The target was a bacterial antibiotic acetyltransferase.

Target sequence: MLFRARVCIGRFCAIAAGVRFLLPGANHADRGPSTFPFGIFGSPWDSTIDLVLSAPSRGDTVVGNDVWLGYEALVLPGVKIGHGAVIAAASVVASDVAPYTVVAGNPARIVRRRFDDDDVDRLLRAAWWDWPAATITTHARAIMAGTPAELEQIARQIGRPTD

Starting minibinder: VKEFKLDGDKEKYKSYFNPKELIIKDGAFVYRYKDPDDPSKTVEHVVISAAEAASLDGEAAYEFEFDGETFTLKVEKIN

Predicted complex (target, then binder):
């Protein structure tokens, strides 16, 4: 059976040089008393190979839309990075990052939120990354420098669902 | 680590434990792992060229294989 590892990256991400996505397959099971992979070695330890091969999958790595990944950030397997998140340079992302959240360090910790909950909800509903390319171009100034409320209004004007 | 023989399939697990990563290098998405025959060496494969990454419009999926393992990089809308 072929192993599958998927890294999904949304649109409009700014991904700096040296950013790395660590793929699954290098992990050891860590719920038991030892992480040593006895089963990959020959007799008498090869009777435990099933425990090595059954180590839990970390799942897909998912980077949302409009995410900024700073210079040489490291993303561990199976992490979900929400839309509009910012990963500071040289950070190690070992846990999921909520939308529109700035994280930094090793392991990365929340530094700040870019917007309050209501405005995050407005941005997620507007979902400007889904707008037609011509609409994004027309409203690029508002996307870059406007407010979440302005983007919500534009989404209504173009007849897109805001739900 | 002592050398052991796995039950006739010793080579099939080498890829499982080889560290693998996708790295952004010179604007390209590059798949990188250690050479199984010389772990002091790194092997790199361009998955998405810098030109492709710069002009990517819409959704795309890239599959690549190493030693019987399949890896996928997918660019898509994330809902």
């Amino acid at each position: 059976m072929l192993f599958r590892a998927r890294v999904c990256i949304g649109r409009f991400c700014a991904i700096a040089a040296g950013v790395r996505f660590l793929l699954p397959g290098a992990n050891h099971a860590d719920r038991g008393p030892s992480t040593f992979p006895f089963g990959i070695f020959g007799s008498p330890w090869d009777s435990t190979i099933d425990l090595v091969l059954s180590a839990p999958s970390r799942g897909d790595t998912v980077v949302g839309n409009d995410v900024w990944l700073g210079y040489e950030a490291l993303v561990l397997p199976g992490v979900k990075i929400g839309h509009g998140a910012v990963i500071a340079a040289a950070s190690v992302v070992a846990s999921d990052v909520a939308p529109y959240t700035v994280v930094a360090g090793n392991p990365a910790r929340i530094v700040r939120r870019r917007f309050d909950d209501d405005d995050v909800d407005r941005l997620l509903r507007a979902a400007w990354w889904d707008w037609p390319a011509a609409t994004i171009t027309t409203h690029a100034r508002a996307i870059m420098a406007g407010t979440p409320a302005e983007l919500e209004q534009i989404a209504r004007q173009i007849g897109r669902p805001t739900d | 680590v002592k050398e052991f023989k796995l039950d006739g399939d010793k080579e099939k697990y080498k890829s499982y434990f080889n560290p693998k990563e996708l790295i952004i290098k010179d604007g390209a998405f590059v798949y990188r792992y250690k050479d199984p025959d010389d772990p002091s060496k790194t092997v790199e494969h361009v998955v998405i060229s810098a030109a492709e990454a710069a002009s990517l419009d819409g959704e795309a999926a890239y599959e690549f294989e190493f030693d019987g393992e399949t890896f996928t990089l997918k660019v898509e809308k994330i809902n």

All structures and effects on binding were computed with a model rather than measured.

## Trial 1: positions 17 and 21

The edits were p.Phe17Val and p.Glu21Ile. Phe17, in the binder's first helix, lay against target Pro37 and Ile40, while Glu21 in strand 2 touched target Leu22 and formed a salt bridge with Arg20. Predicted affinity decreased sharply, so the starting design remained the reference. The variant could not be placed reliably; a smaller hydrophobic side chain and a missing charge pair were both plausible causes.

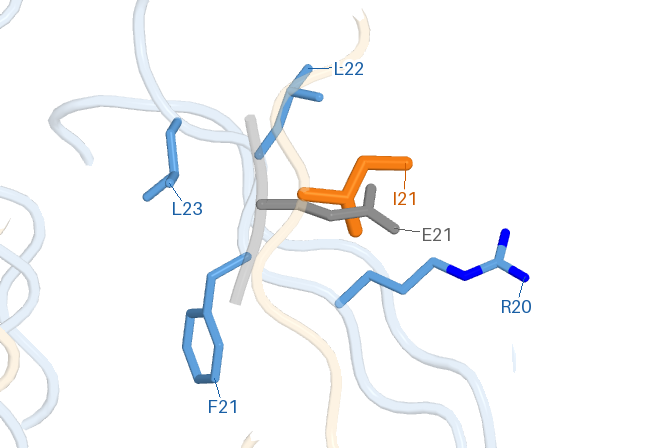
The p.Glu21Ile edit, with the old side chain gray, the new one orange, and target Arg20 to Leu23 blue. Only one of the repeated predictions is pictured each time, with dashes for its possible hydrogen bonds; the text follows the consensus of the predictions, so the two can differ.

## Trial 2: positions 22 and 70

Next came p.Leu22Glu and p.Thr70Lys. Binder Leu22 rested against target Phe21 and hydrogen-bonded to it backbone to backbone, and loop residue Thr70 made a similar bond with target Ala5. The pair was predicted to destabilize the complex severely. No dependable binding mode emerged, perhaps because a carboxylate is costly to bury beside a phenyl ring.

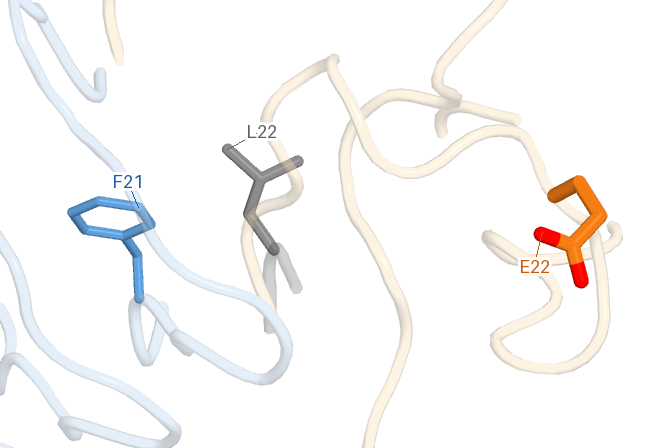
The p.Leu22Glu edit beside target Phe21, overlaid on the reference pose.

## Trial 3: positions 16 and 24

This trial combined p.Tyr16Ser and p.Ile24Leu. The binder's helical Tyr16 touched target Phe3 and Val52; Ile24 in strand 2 touched target Ile15 and Val19, with backbone bonds to Gly18 and Val19. The modelled interaction got much weaker. Without a trustworthy placement, the contacts could not explain why.

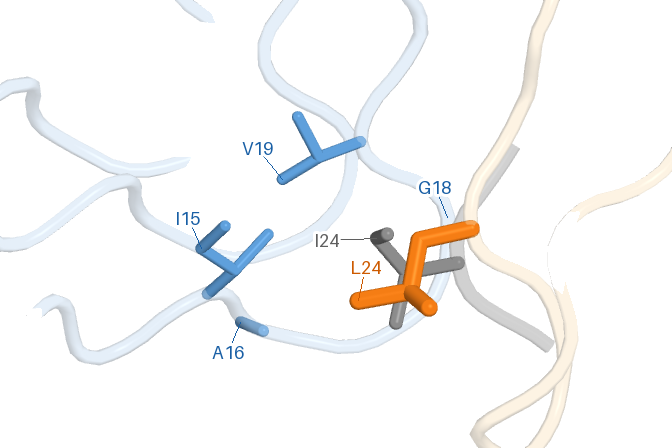
The p.Ile24Leu edit with target Ile15, Ala16, Gly18 and Val19.

## Trial 4: positions 40, 60 and 61

Two loop edits, p.Ser40Asp and p.Ala60Ser, accompanied p.Ala61Gly in strand 5. None of the old residues touched the target consistently. Predicted affinity increased greatly, and this variant became the reference.

The binder shifted, with Ser60 and Gly61 grazing target Gly10 and Arg11. Binder Tyr62 gained a backbone bond to target Ile9, while binder Thr72 lost its bond to target Ala5. Removing the methyl group at 61 may have let strand 5 pair with the target's strand, though no edit was tested alone.

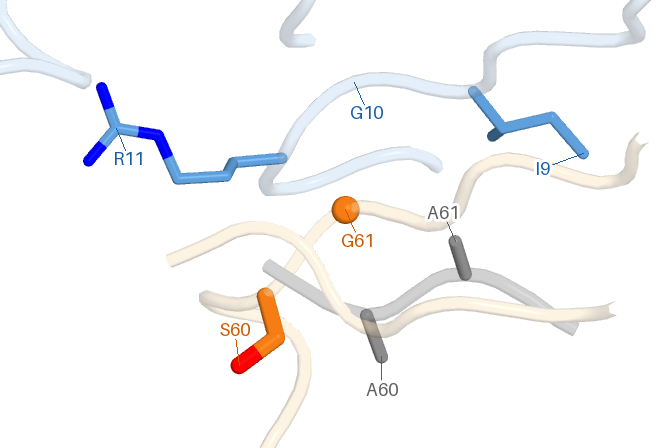
The p.Ala61Gly and p.Ala60Ser edits near target Ile9, Gly10 and Arg11, with the old binder overlaid on the new pose.

## Trial 5: positions 61 and 65

Both p.Gly61Asn and p.Glu65Lys fell in strand 5. Gly61 skimmed target Ile9 to Arg11, and Glu65 lay against target Arg4 and Arg6, salt-bridging the former. By the score, the variant was far inferior. It found no reliable pose, possibly because asparagine crowded a close approach or lysine repelled the arginines.

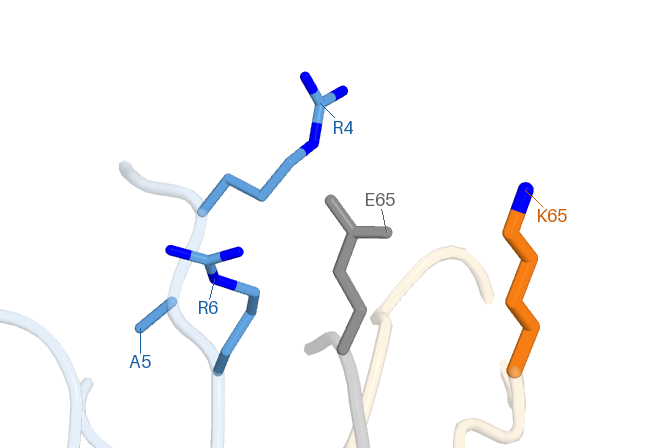
The p.Glu65Lys edit near target Arg4, Ala5 and Arg6, overlaid on the reference pose.

## Trial 6: positions 20, 65 and 68

Here the edits were p.Lys20Ile, p.Glu65Tyr and p.Gly68Tyr. Loop residues Lys20 and Gly68 made backbone bonds to target Leu23 and Phe3, respectively, and Glu65 paired with target Arg4. The edits were predicted to diminish binding greatly.

Both backbone bonds survived, and Tyr68 leaned on target Phe3 and Gly25. However, the salt bridge vanished, and binder Tyr13 left target Ile40, Ile49 and Leu53. The added aromatic contact apparently could not offset the combined losses.

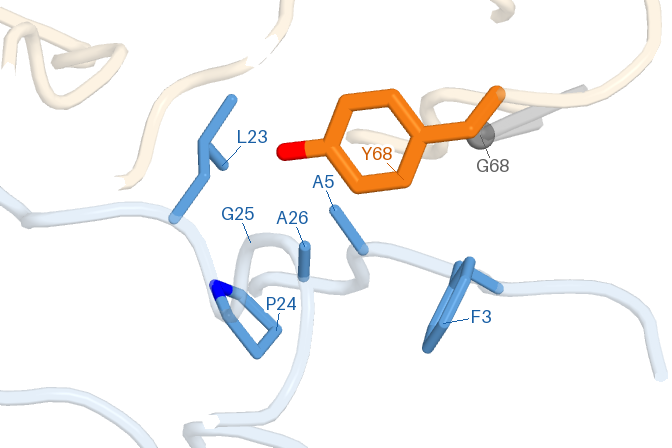
The p.Gly68Tyr edit among target Phe3, Ala5 and Leu23 to Ala26.

## Trial 7: positions 13 and 63

This trial paired p.Tyr13Phe with p.Glu63Tyr. Helical Tyr13 covered target Ile40, Ile49 and Leu53, while Glu63 in strand 5 touched target Cys8 and salt-bridged Arg6. Predicted affinity decreased. Phe13 no longer reached Leu53, and Tyr63 kept both neighbours without the charge pairing, but whether either loss caused the decline was unclear.

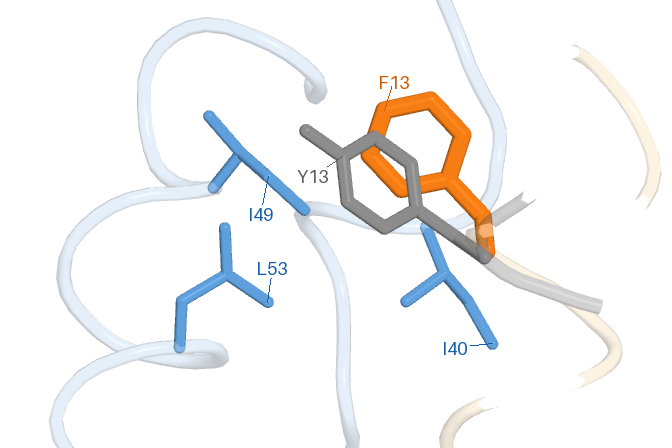
The p.Tyr13Phe edit with target Ile40, Ile49 and Leu53.

## Trial 8: positions 60, 61 and 66

The edits were p.Ser60Thr, p.Gly61Tyr and p.Phe66Ile. Ser60 and Gly61 brushed target Gly10 and Arg11; Phe66 in strand 5 nestled among target Phe3, Leu23 and Pro24 and bonded to Ala5's backbone. The modelled interaction became far weaker.

The binder moved, none of the new residues held a lasting contact, and binder Tyr62 lost its backbone bond. Bulk at 61 or the missing ring at 66 probably disrupted the strand pairing.

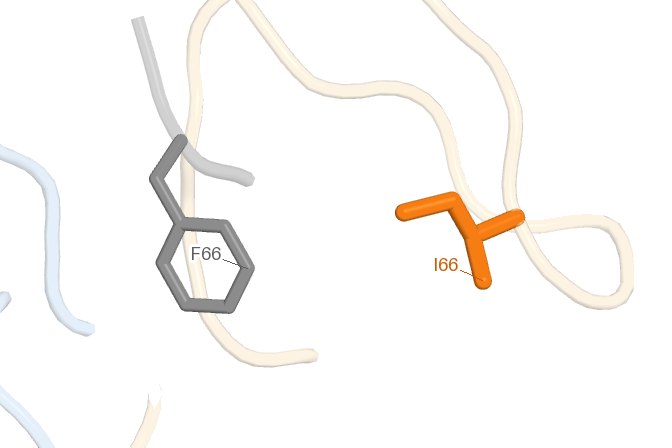
The p.Phe66Ile edit, with the old binder overlaid on the new pose and no target residue near enough to draw.

## Trial 9: positions 31 and 57

Next were p.Tyr31Leu and p.Asp57Asn. Tyr31 in strand 3 contacted target Leu23, whereas loop residue Asp57 had no consistent partner. The edits were predicted to stabilize the complex and were carried into the new reference. Leu31 only grazed Leu23 and Asn57 stayed unengaged, so the contacts did not explain the gain.

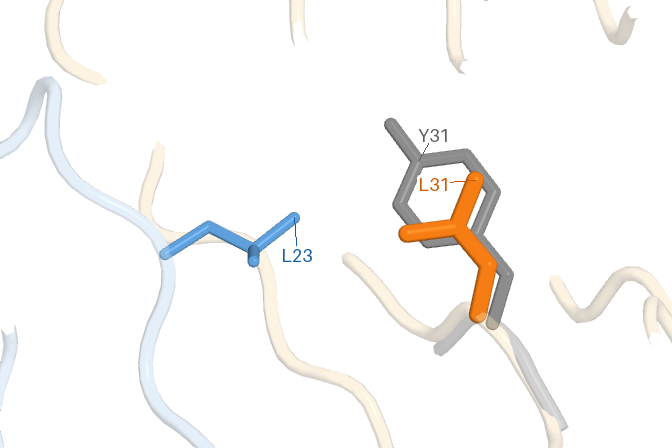
The p.Tyr31Leu edit beside target Leu23.

## Trial 10: positions 13 and 22

This variant carried p.Tyr13Lys and p.Leu22Ile. Tyr13 met target Ile40, Ile49 and Leu53, and binder Leu22 met target Phe21 and Leu23. Predicted affinity was essentially unchanged, and the reference stayed. Lys13 retained only Ile40, and Ile22 only Phe21, including the backbone bond, suggesting that the other contacts were dispensable here.

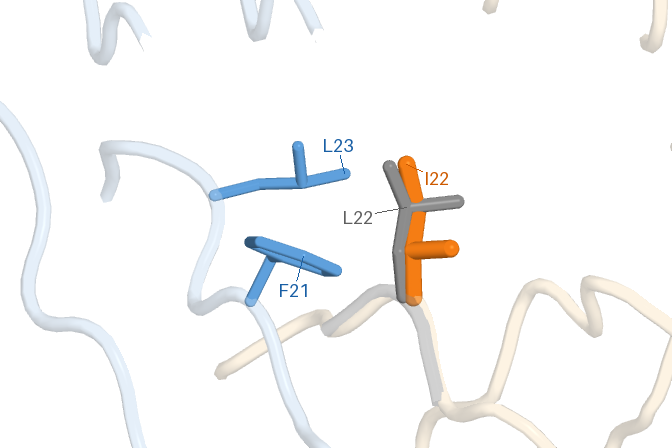
The p.Leu22Ile edit with target Phe21 and Leu23.

## Trial 11: positions 16, 24 and 58

The edits were p.Tyr16Ser, p.Ile24Lys and p.Gly58Asn. Tyr16 touched target Phe3, Ile24 touched target Ile15, Ala17 and Val19, and loop residue Gly58 bonded to target Phe12's backbone. The variant was about level by the score and was not kept.

Ser16 still reached Phe3, and Asn58 touched Phe12 without the backbone bond. Lys24 preserved the strand pairing and hydrogen-bonded to Ile15's backbone, perhaps compensating for lost hydrophobic contact.

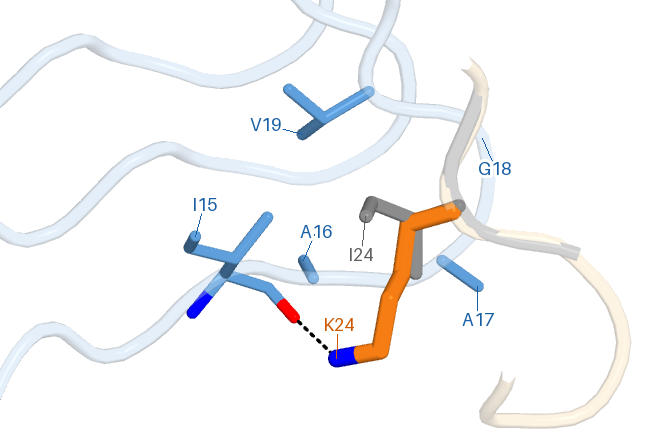
The p.Ile24Lys edit alongside target Ile15 to Val19.

## Trial 12: positions 16 and 63

Here p.Tyr16Arg joined p.Glu63Trp. Tyr16 sat against target Phe3, and Glu63 against target Cys8 and its salt-bridge partner Arg6. The pair was predicted to boost binding and gave a new reference.

Both new residues kept those neighbours, although the salt bridge went, as did one between binder Asp67 and target Arg4. Binder Phe29 and Phe66 gained contacts with target Ile9 and Pro24, respectively. A broad indole ring can stack against arginine, which may have helped, but Arg16 beside Phe3 could have contributed similarly.

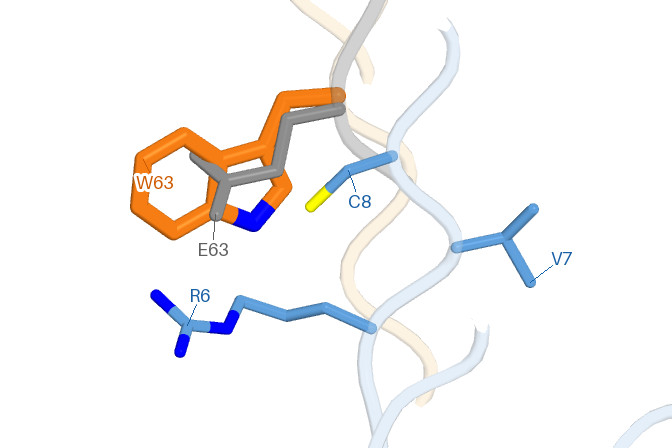
The p.Glu63Trp edit with target Arg6, Val7 and Cys8.

## Trial 13: positions 22 and 65

This trial combined p.Leu22Met and p.Glu65Phe. Binder Leu22 contacted target Val7, Phe21 and Leu23, while Glu65 touched target Arg6 and paired with Arg4. Predicted affinity decreased steeply.

Met22 kept only Phe21, and Phe65 only Arg6. Binder Asp67 regained a salt bridge to Arg4, but this apparently could not make up for the missing glutamate, the reduced packing at 22, or both.

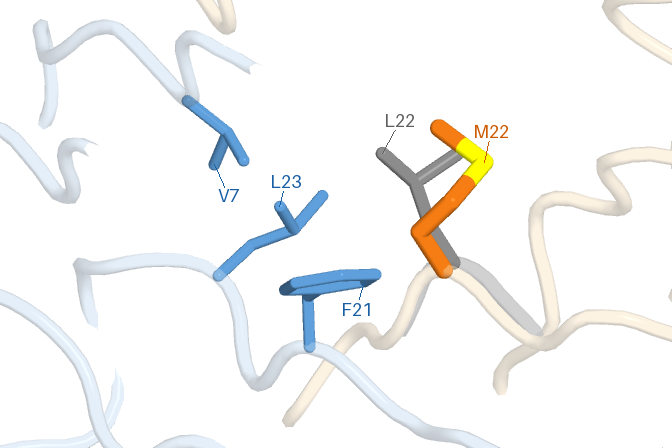
The p.Leu22Met edit among target Val7, Phe21 and Leu23.

## Trial 14: positions 59 and 62

The edits were p.Glu59Tyr and p.Tyr62His. Loop residue Glu59 rested on target Phe12, and Tyr62 bonded to target Ile9's backbone. A much weaker modelled interaction resulted. His62 kept its bond, but Tyr59 merely brushed target Arg11 and Phe12, and binder Gly58 lost its bond to Phe12, suggesting that the loop had loosened.

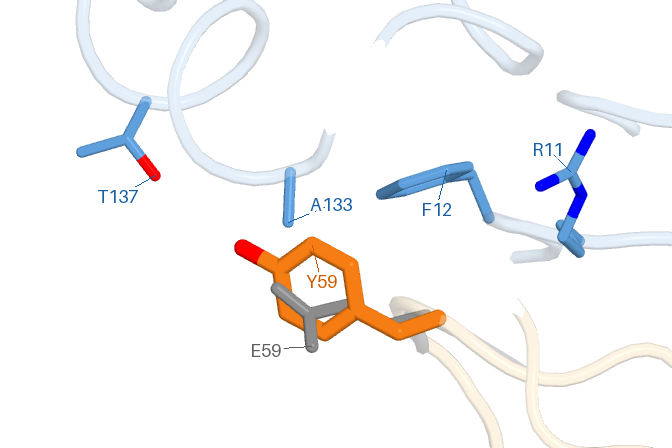
The p.Glu59Tyr edit with target Arg11, Phe12, Ala133 and Thr137.

## Trial 15: positions 23, 32 and 64

This variant carried p.Ile23Thr, p.Arg32Lys and p.Phe64Leu, all in strands. Ile23 touched target Gly18 and Arg20, Arg32 sat near that same arginine, and Phe64 met target Val7 through side chain and backbone. The edits were predicted to destabilize the complex strongly.

Thr23 hydrogen-bonded to target Val19's backbone but lost Gly18, Lys32 had no lasting partner, and Leu64 kept only the backbone bond. Binder Gly58 and Glu59 also released target Phe12. Lost packing probably outweighed any relief of charge repulsion.

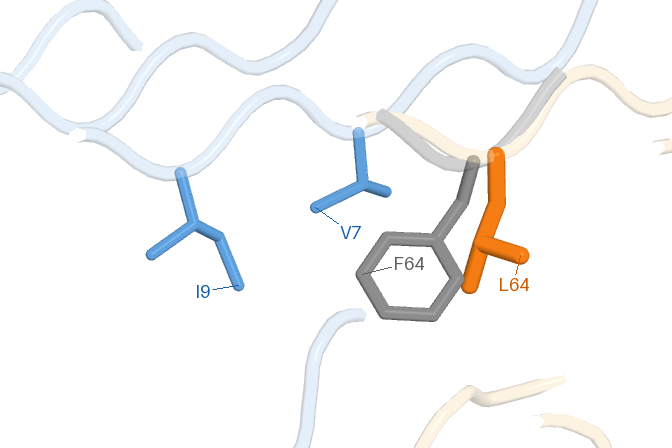
The p.Phe64Leu edit near target Val7 and Ile9.

## The resulting design and the target's preferences

The best design came from trial 12 and was far superior to the start by the score, with a confidently predicted interface. It carried p.Tyr16Arg, p.Tyr31Leu, p.Ser40Asp, p.Asp57Asn, p.Ala60Ser, p.Ala61Gly and p.Glu63Trp.

Final sequence: VKEFKLDGDKEKYKSRFNPKELIIKDGAFVLRYKDPDDPDKTVEHVVISAAEAASLNGESGYWFEFDGETFTLKVEKIN

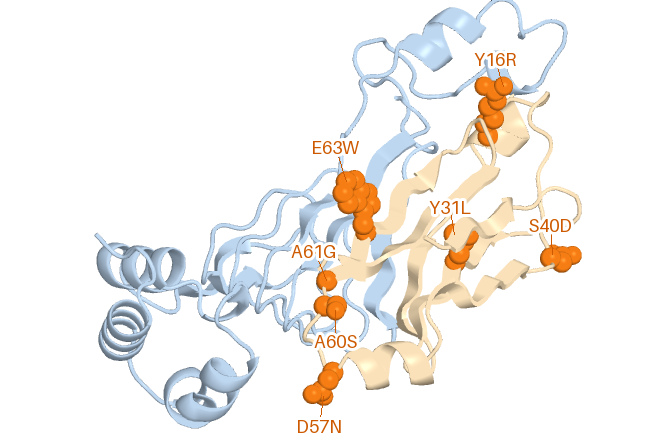
The final complex, with the target pale blue, the binder pale orange and side chains that differ from the start as orange spheres.

The predictions favored a binder that paired its backbone with two stretches of the target: binder residues 20, 22 and 24 along target Gly18 to Leu23, and binder residues 58, 62, 64, 66 and 68 along target Phe3 to Phe12. Because edits always came in groups, individual side-chain preferences remained inferences.

Along the first stretch, the favored binder had leucine or isoleucine at 22, isoleucine at 23, and Glu21 facing target Arg20. Along the second, it had glycine at 61, tryptophan at 63 over target Arg6 and Cys8, phenylalanines at 64 and 66 against hydrophobic residues, and Glu65 paired with target Arg4. Binder Phe17 added hydrophobic contact from the helix, while positions 13, 16 and 24 accepted polar or charged residues in some combinations.

The predictions argued against combinations that enlarged residue 61, replaced Glu65, put a charge at 22, shrank the phenylalanines at 17, 64 or 66, or pulled the binder's loop away from target Phe12.